Q: What are the two sequences?

A: The target is a putative beta-lactamase-inhibitor-like, PepSY-like domain protein from Bacteroidaceae: MIKLKLGVLLAMLIASTTAFAGYAPAQVQAALKKMYPTAKDIAWSQDDGYYCADFMMNGLEKNVWFNAQAQWAMTQTELVSVDRLSPAVYNAFAASDYADGIVEDVTYVEFPKWEPIIVIKVGKANIDMKYQLFYTPNGQLLRTRNVSNMYDILGPGTFL

The starting design is a 78-residue minibinder: SRLTDEEAEELLEEYKEDIAEDIAEILGMDEAEVRAQLEGFSYRRLREILQKAQKATGYSGGSSSERMSERYRRIRRR

Predicted complex (target, then binder):
Amino acid sequence: MIKLKLGVLLAMLIASTTAFAGYAPAQVQAALKKMYPTAKDIAWSQDDGYYCADFMMNGLEKNVWFNAQAQWAMTQTELVSVDRLSPAVYNAFAASDYADGIVEDVTYVEFPKWEPIIVIKVGKANIDMKYQLFYTPNGQLLRTRNVSNMYDILGPGTFL
Amino acid sequence: SRLTDEEAEELLEEYKEDIAEDIAEILGMDEAEVRAQLEGFSYRRLREILQKAQKATGYSGGSSSERMSERYRRIRRR
Repeated sequence: MIKLKLGVLLAMLIASTTAFAGYAPAQVQAALKKMYPTAKDIAWSQDDGYYCADFMMNGLEKNVWFNAQAQWAMTQTELVSVDRLSPAVYNAFAASDYADGIVEDVTYVEFPKWEPIIVIKVGKANIDMKYQLFYTPNGQLLRTRNVSNMYDILGPGTFL
Repeated sequence: SRLTDEEAEELLEEYKEDIAEDIAEILGMDEAEVRAQLEGFSYRRLREILQKAQKATGYSGGSSSERMSERYRRIRRR
């Protein structure tokens, strides 16, 4: 009985995510194929009026976002750790007040007309405080978002 | 020393497994059953499910968070 109720809860949480159905309008699918011709096993979702394609490429997850007119809006690439950062961003992070923290996630975000943004999620080692740090490619820290005890999704509302 | 593409994929899969463990702990479910239901999901989608599980239960800590919290509490008691 308890097991059945908990299994239903998980199923309801899955159904409540923005990822569903597994398709996007043909125009959006064509736009993705033009940008990433080798992409396969694509999971489609929709959030905040945007379509997102999730897929693996070269060992890394990509989340590719399109607006309703099938125009590319941004690409997120999950780098996982700091060892894939450019020297400029790595050195800036290593010199920051957050360098002694635990890095939980590193995301590279590309845009059609802006320079990329690198997002590092870090937890402070001796307190339960977590932050997202938004860097330019040359190591300038643009933004710090406090995500302690909060959910840290990087969606269209964060950048667009 | 950058990770190879294969090493990066393995590490990402380990992170996805850690998220599935956290979801199972938060929901009080069997870990293998949860992994089976979440098989094939993207990292982005798994993080959304984790966030929703934390919100639905009011429980914000996972296995790794609990281990770190226990180390912190032990230090504070000294």

Q: Where does the binder sit?

A: Its first two helices meet the target's greasy helix around L10 and I14. Its third helix lies by target strands bearing D54, E61 and D105, and its N-terminal end reaches target V80 and R84. All structures and outcomes here come from computation, not experiment.

Q: If the binder takes I23K/R47Y/Q54F, what happens to binding?

A: Predicted binding falls sharply. Binder I23 and Q54 only graze the target, but R47, in helix 3, forms salt bridges with target D105 and D152. Losing that charge may be costly, though the variant has no reliable pose to inspect.

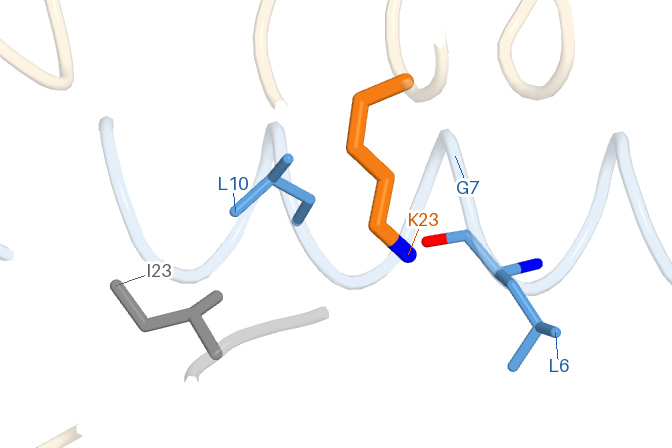
I23K on the earlier pose near target L6, G7 and L10, with the old side chain gray, the new orange and the target blue. The close-ups each come from a single predicted structure, whose polar contacts are dashed; the text counts only contacts that most of the models share.

Q: Is R44K/I49W worse than the best design so far?

A: Yes, it is predicted to be far worse. Binder R44 pairs with target D54, hydrogen-bonds to S45 and rests against W65. In a different pose, the lysine pairs with target E78 instead, and the bulky tryptophan leaves target I14 and T17 for F20 and S45. Either edit could be responsible.

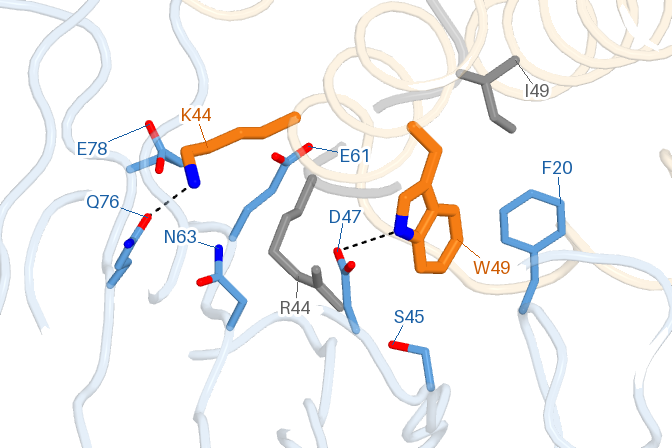
R44K/I49W with target F20, S45, D47 and E78.

Q: What is the call on L11F/L12E: keep, cut or indifferent?

A: Cut; modelled binding worsens greatly. Both helix 1 leucines lie against target V80. As the pose shifts, the phenylalanine finds no lasting contact and the glutamate keeps only target M56. A charge probably suits this hydrophobic patch poorly.

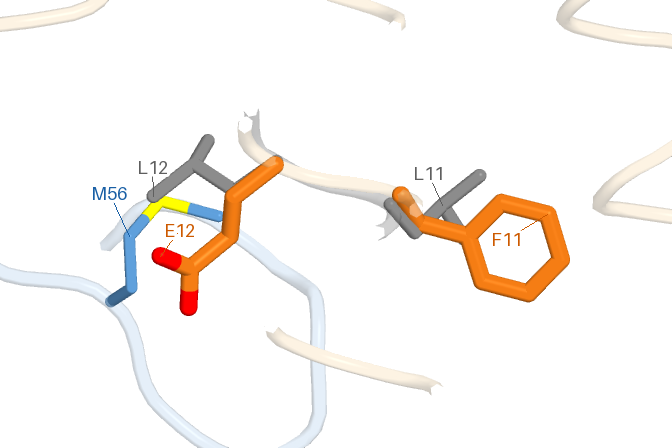
L11F/L12E with target M56, the old binder overlaid on the new pose.

Q: Does R44N/Q54W weaken the interaction?

A: Yes, severely in the prediction, and no dependable pose emerges. Binder Q54 is peripheral, so the likelier cause is replacing R44 with asparagine, which lacks the reach and charge to pair with target D54.

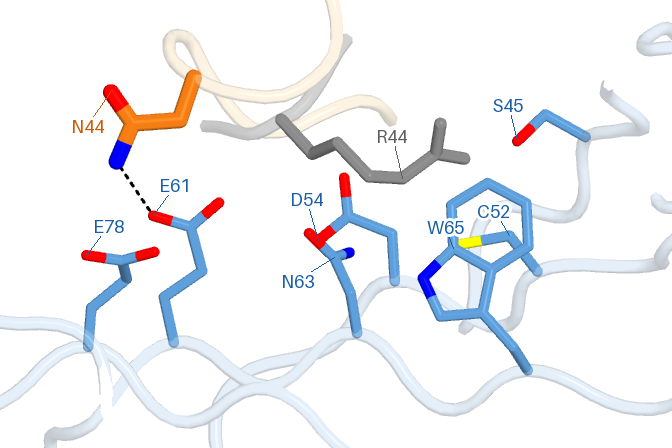
R44N with target S45, D54, N63 and W65.

Q: Does R44F/Q51R hurt binding?

A: Yes, predicted binding suffers badly. In a shifted pose, the phenylalanine lies against target D54, F55 and M56 but cannot reproduce the arginine's salt bridge or side-chain hydrogen bond. Binder R51 touches target I153, and its share of the loss is unclear.

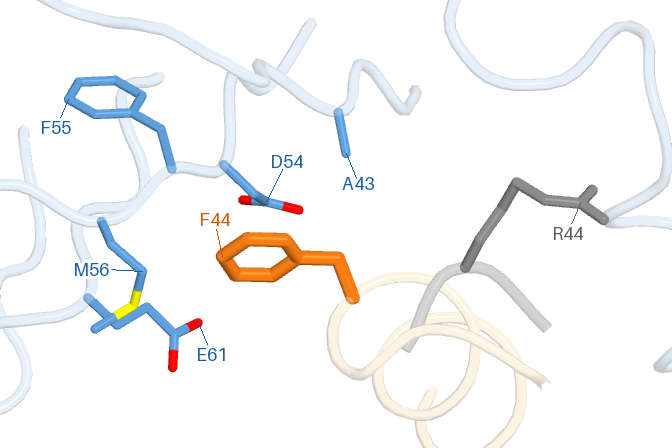
R44F with target D54, F55, M56 and E61, the old binder overlaid on the new pose.

Q: Would E9Y/R45W count as affinity maturation?

A: No, it erodes computed affinity. Binder position 9, in helix 1, loses its backbone hydrogen bond to target G59 while adding contact with M56. Binder R45 hydrogen-bonds to target I14 and T17, whereas the tryptophan turns toward T18, A21 and D54. The added bulk apparently does not repay the lost bonds.

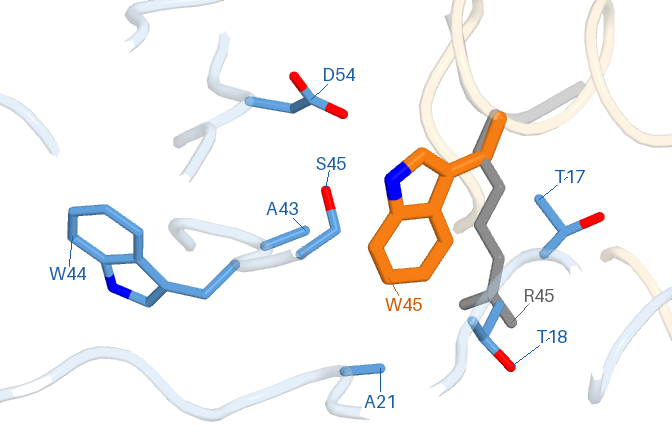
R45W with target T17, T18, A21 and D54.

Q: What happens to binding with I49L/Q51D?

A: Predicted binding stays put, so neither edit is carried forward. The leucine keeps the isoleucine's contacts with target I14 and T17 and adds L13, as suits a similar hydrophobic side chain. The aspartate rests on target Y151, which the glutamine only brushes.

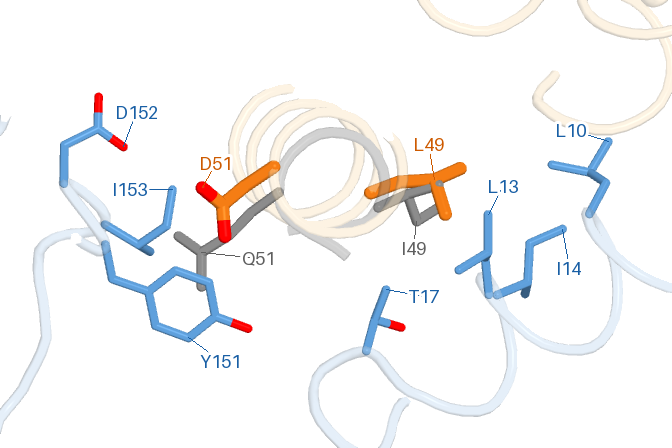
I49L/Q51D with target L13, I14, T17 and Y151.

Q: Is Q37M/K55L worse than the best design so far?

A: No, it is predicted to be better, and both edits carry forward. In helix 2, methionine keeps the glutamine's contact with target L10 and adds A11, plausibly a better match for that greasy helix. Binder L55 meets target Y151 as the lysine does, while binder Q51 gains hydrogen bonds to target D152. Neither edit can take sole credit.

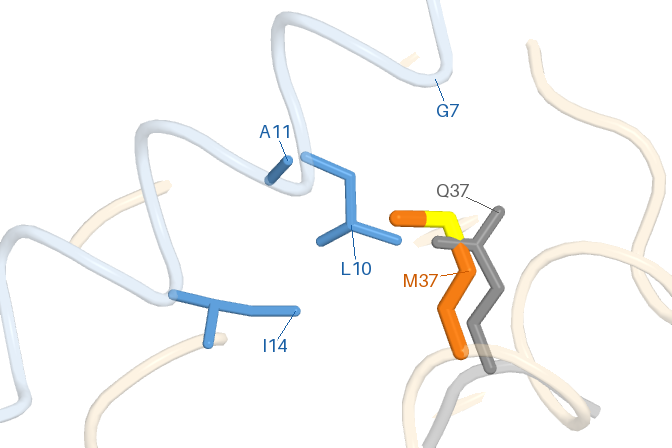
Q37M with target G7, L10, A11 and I14.

Q: Keep, cut or indifferent on T4E/M37S/Q51L?

A: Indifferent; computed binding is flat, and the edits are set aside. Binder position 4 skims target R84 either way. Serine gives up most of the methionine's packing, and leucine exchanges hydrogen bonds to target D152 for contact with Y151. These positions seem tolerant, unless gains and losses cancel.

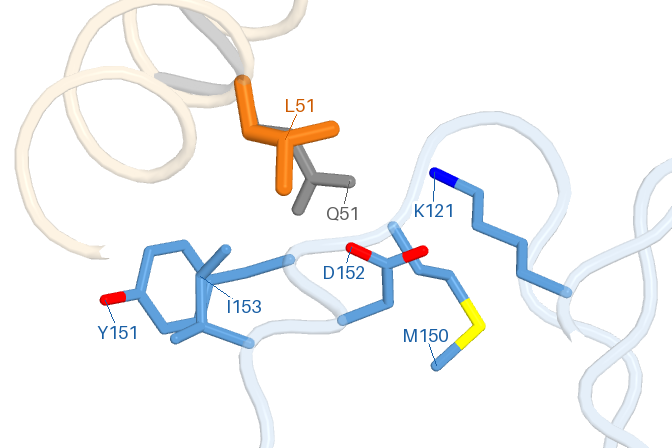
Q51L with target Y151, D152 and I153.

Q: Does L12K/V34Y/E48Y weaken the interaction?

A: Yes, the modelled interaction is much weaker, and the pose moves. Binder position 12 leaves target M56 and V80, and position 34 leaves L10. In helix 3, position 48 loses its hydrogen bond to target Y151 and turns toward D47 and W65. With three sites disturbed, blame cannot be assigned.

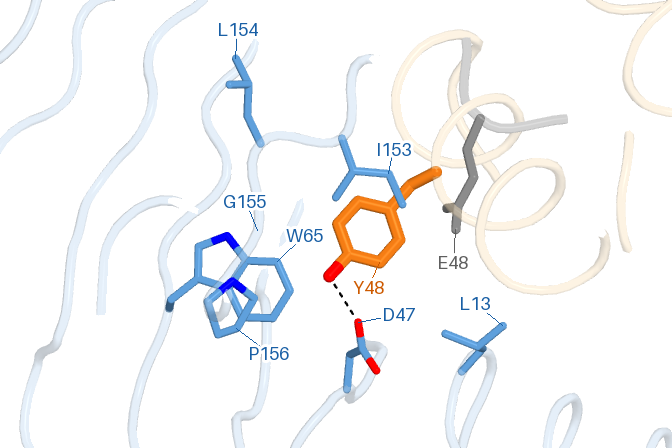
E48Y with target D47, W65 and I153.

Q: Does A8S/I49V/E66R hurt binding?

A: No, predicted binding is essentially unchanged, and the best design so far stands. The serine adds a hydrogen bond to target R84, the smaller valine loosens contact with I14 and T17, and the arginine only grazes I102. Small effects may offset each other.

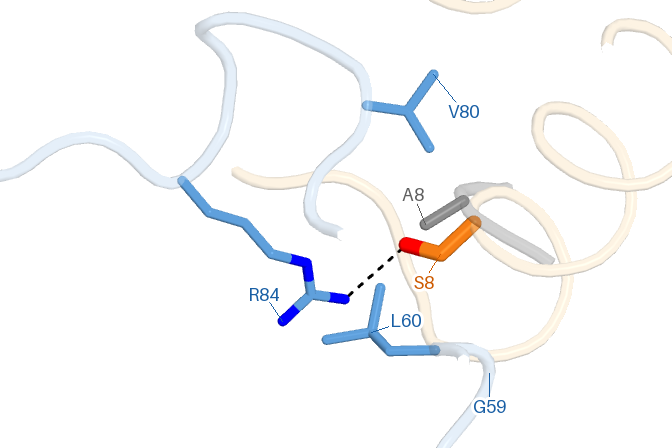
A8S with target G59, L60, V80 and R84.

Q: Would L27E/E48D mature affinity?

A: No, predicted affinity drops steeply, with no trustworthy pose. Binder L27 sits against target L9, L10 and L13, a likely poor home for a charge. Shortening binder E48 might also cost its hydrogen bond to target Y151.

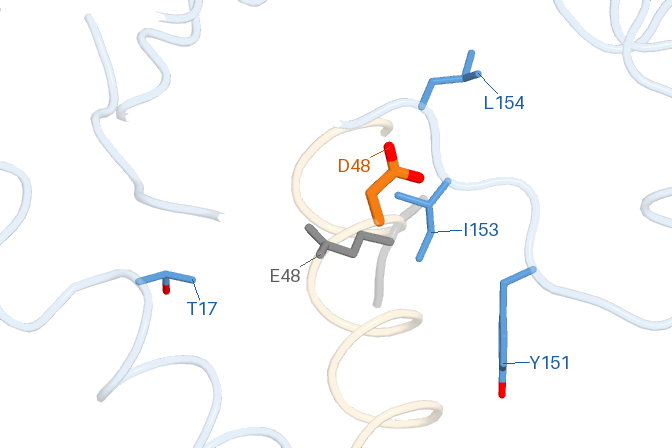
E48D with target T17, Y151 and I153.

Q: What does R2E/Y43M/S60K do to binding?

A: Predicted binding increases, and all three edits join the best design so far. Binder position 2 loses hydrogen bonds to the target backbone at D83 and L85, while the loop lysine gains one to N149. Methionine keeps the backbone bond to target E61 but vacates E78, which now pairs with binder R47. That rearrangement may help, but no edit is isolated.

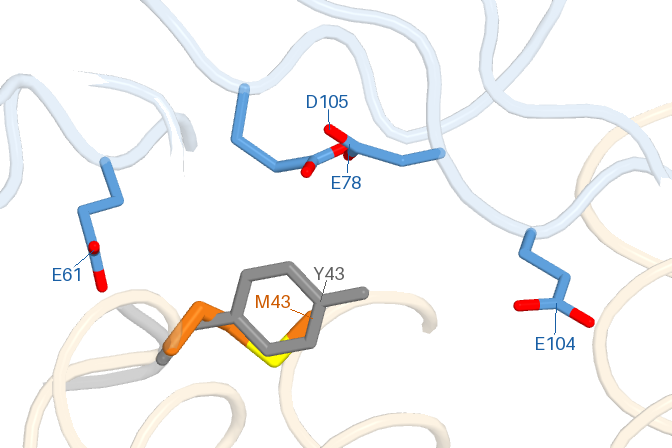
Y43M with target E61, E78, E104 and D105.

Q: Is L12K/S69L worse than the best design so far?

A: Yes, far worse by prediction, with a displaced pose. The lysine keeps target M56 but loses V80. In helix 4, binder S69 hydrogen-bonds to the backbone of target V103; leucine's side chain cannot, and it ends up by V80 and S81.

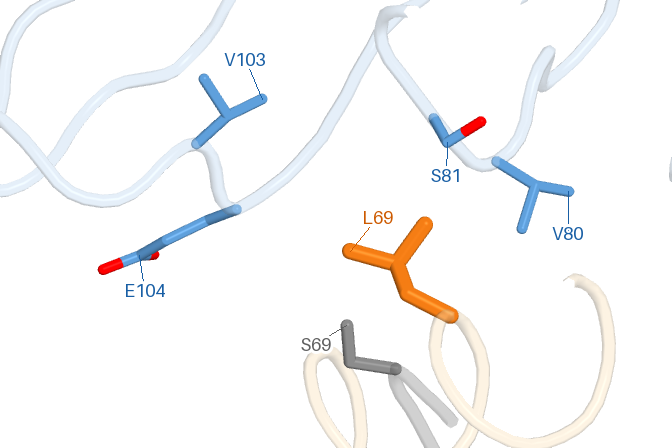
L12K/S69L at position 69, with target V80, S81 and V103, the old binder overlaid on the new pose.

Q: What is the call on L3V/E9M/R45L?

A: Cut; predicted binding worsens greatly. The valine preserves a backbone bond to target R84, the methionine touches G59 without the earlier backbone bond, and position 45 loses its contact with target T18. These modest changes do not explain so large a drop.

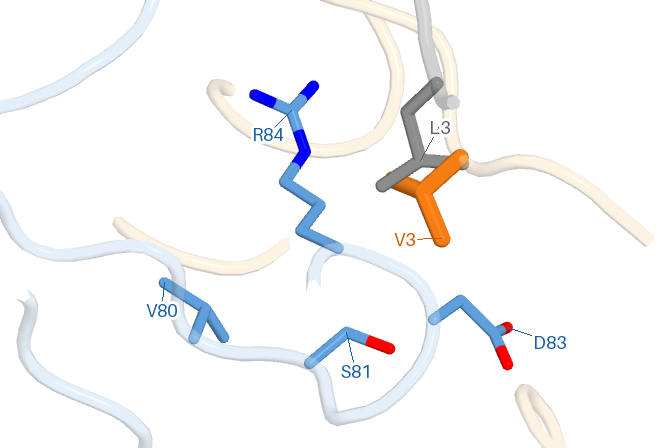
L3V with target V80, D83 and R84.

Q: Does S69L/I75K weaken the interaction?

A: Yes, the predicted interaction is far weaker. Leucine again forfeits the bond to target V103. Binder I75, in the tail, nestles against target V82 and Y90, whereas lysine finds no stable partner, probably because that surface prefers a nonpolar group.

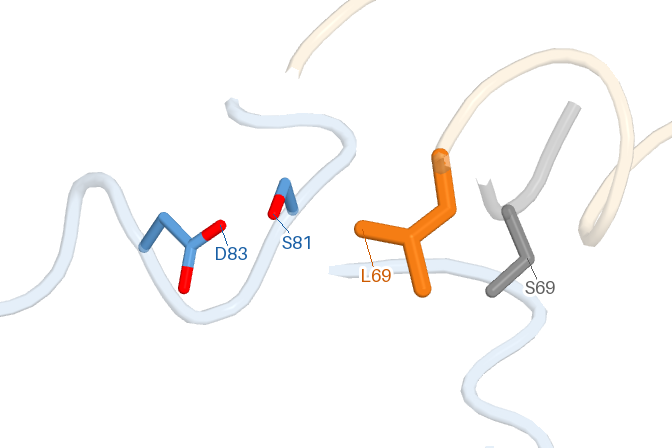
S69L with target S81 and D83, the old binder overlaid on the new pose.

Q: Which design comes out best overall?

A: The one carrying R2E/Q37M/Y43M/K55L/S60K, with a confident modelled interface and much better predicted binding than the start: SELTDEEAEELLEEYKEDIAEDIAEILGMDEAEVRAMLEGFSMRRLREILQKAQLATGYKGGSSSERMSERYRRIRRR

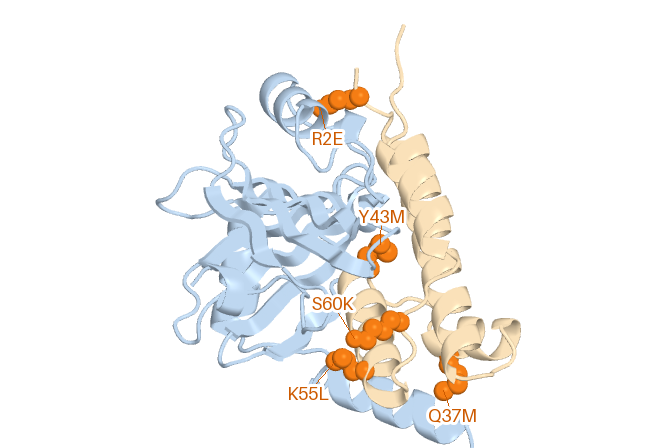
The final complex, with the target pale blue, the binder pale orange and the side chains that differ from the start as orange spheres.

Q: What does this target want from a binder?

A: Every round combines edits, so these are inferences. The predictions favor arginines at binder positions 44 and 47, facing target D54 and the E78/D105 pair. They favor hydrophobic side chains at binder 27, 29, 34, 38 and 49 along the target's L10/I14 helix, at 11 and 12 by target V80, and at 75 by target V82 and Y90. Binder S69 supplies a small polar group for the backbone of target V103, and nearby Y72 hydrogen-bonds to target E78 and D105. Binder positions 37 and 51 look more forgiving, and 49 accepts leucine or valine.

The predictions disfavor replacing either of those arginines, putting charges at binder 12, 27 or 75, leucine at 69 or tryptophan at 49. Variants that alter binder E48, or E9 and R45 together, also fare worse in the models.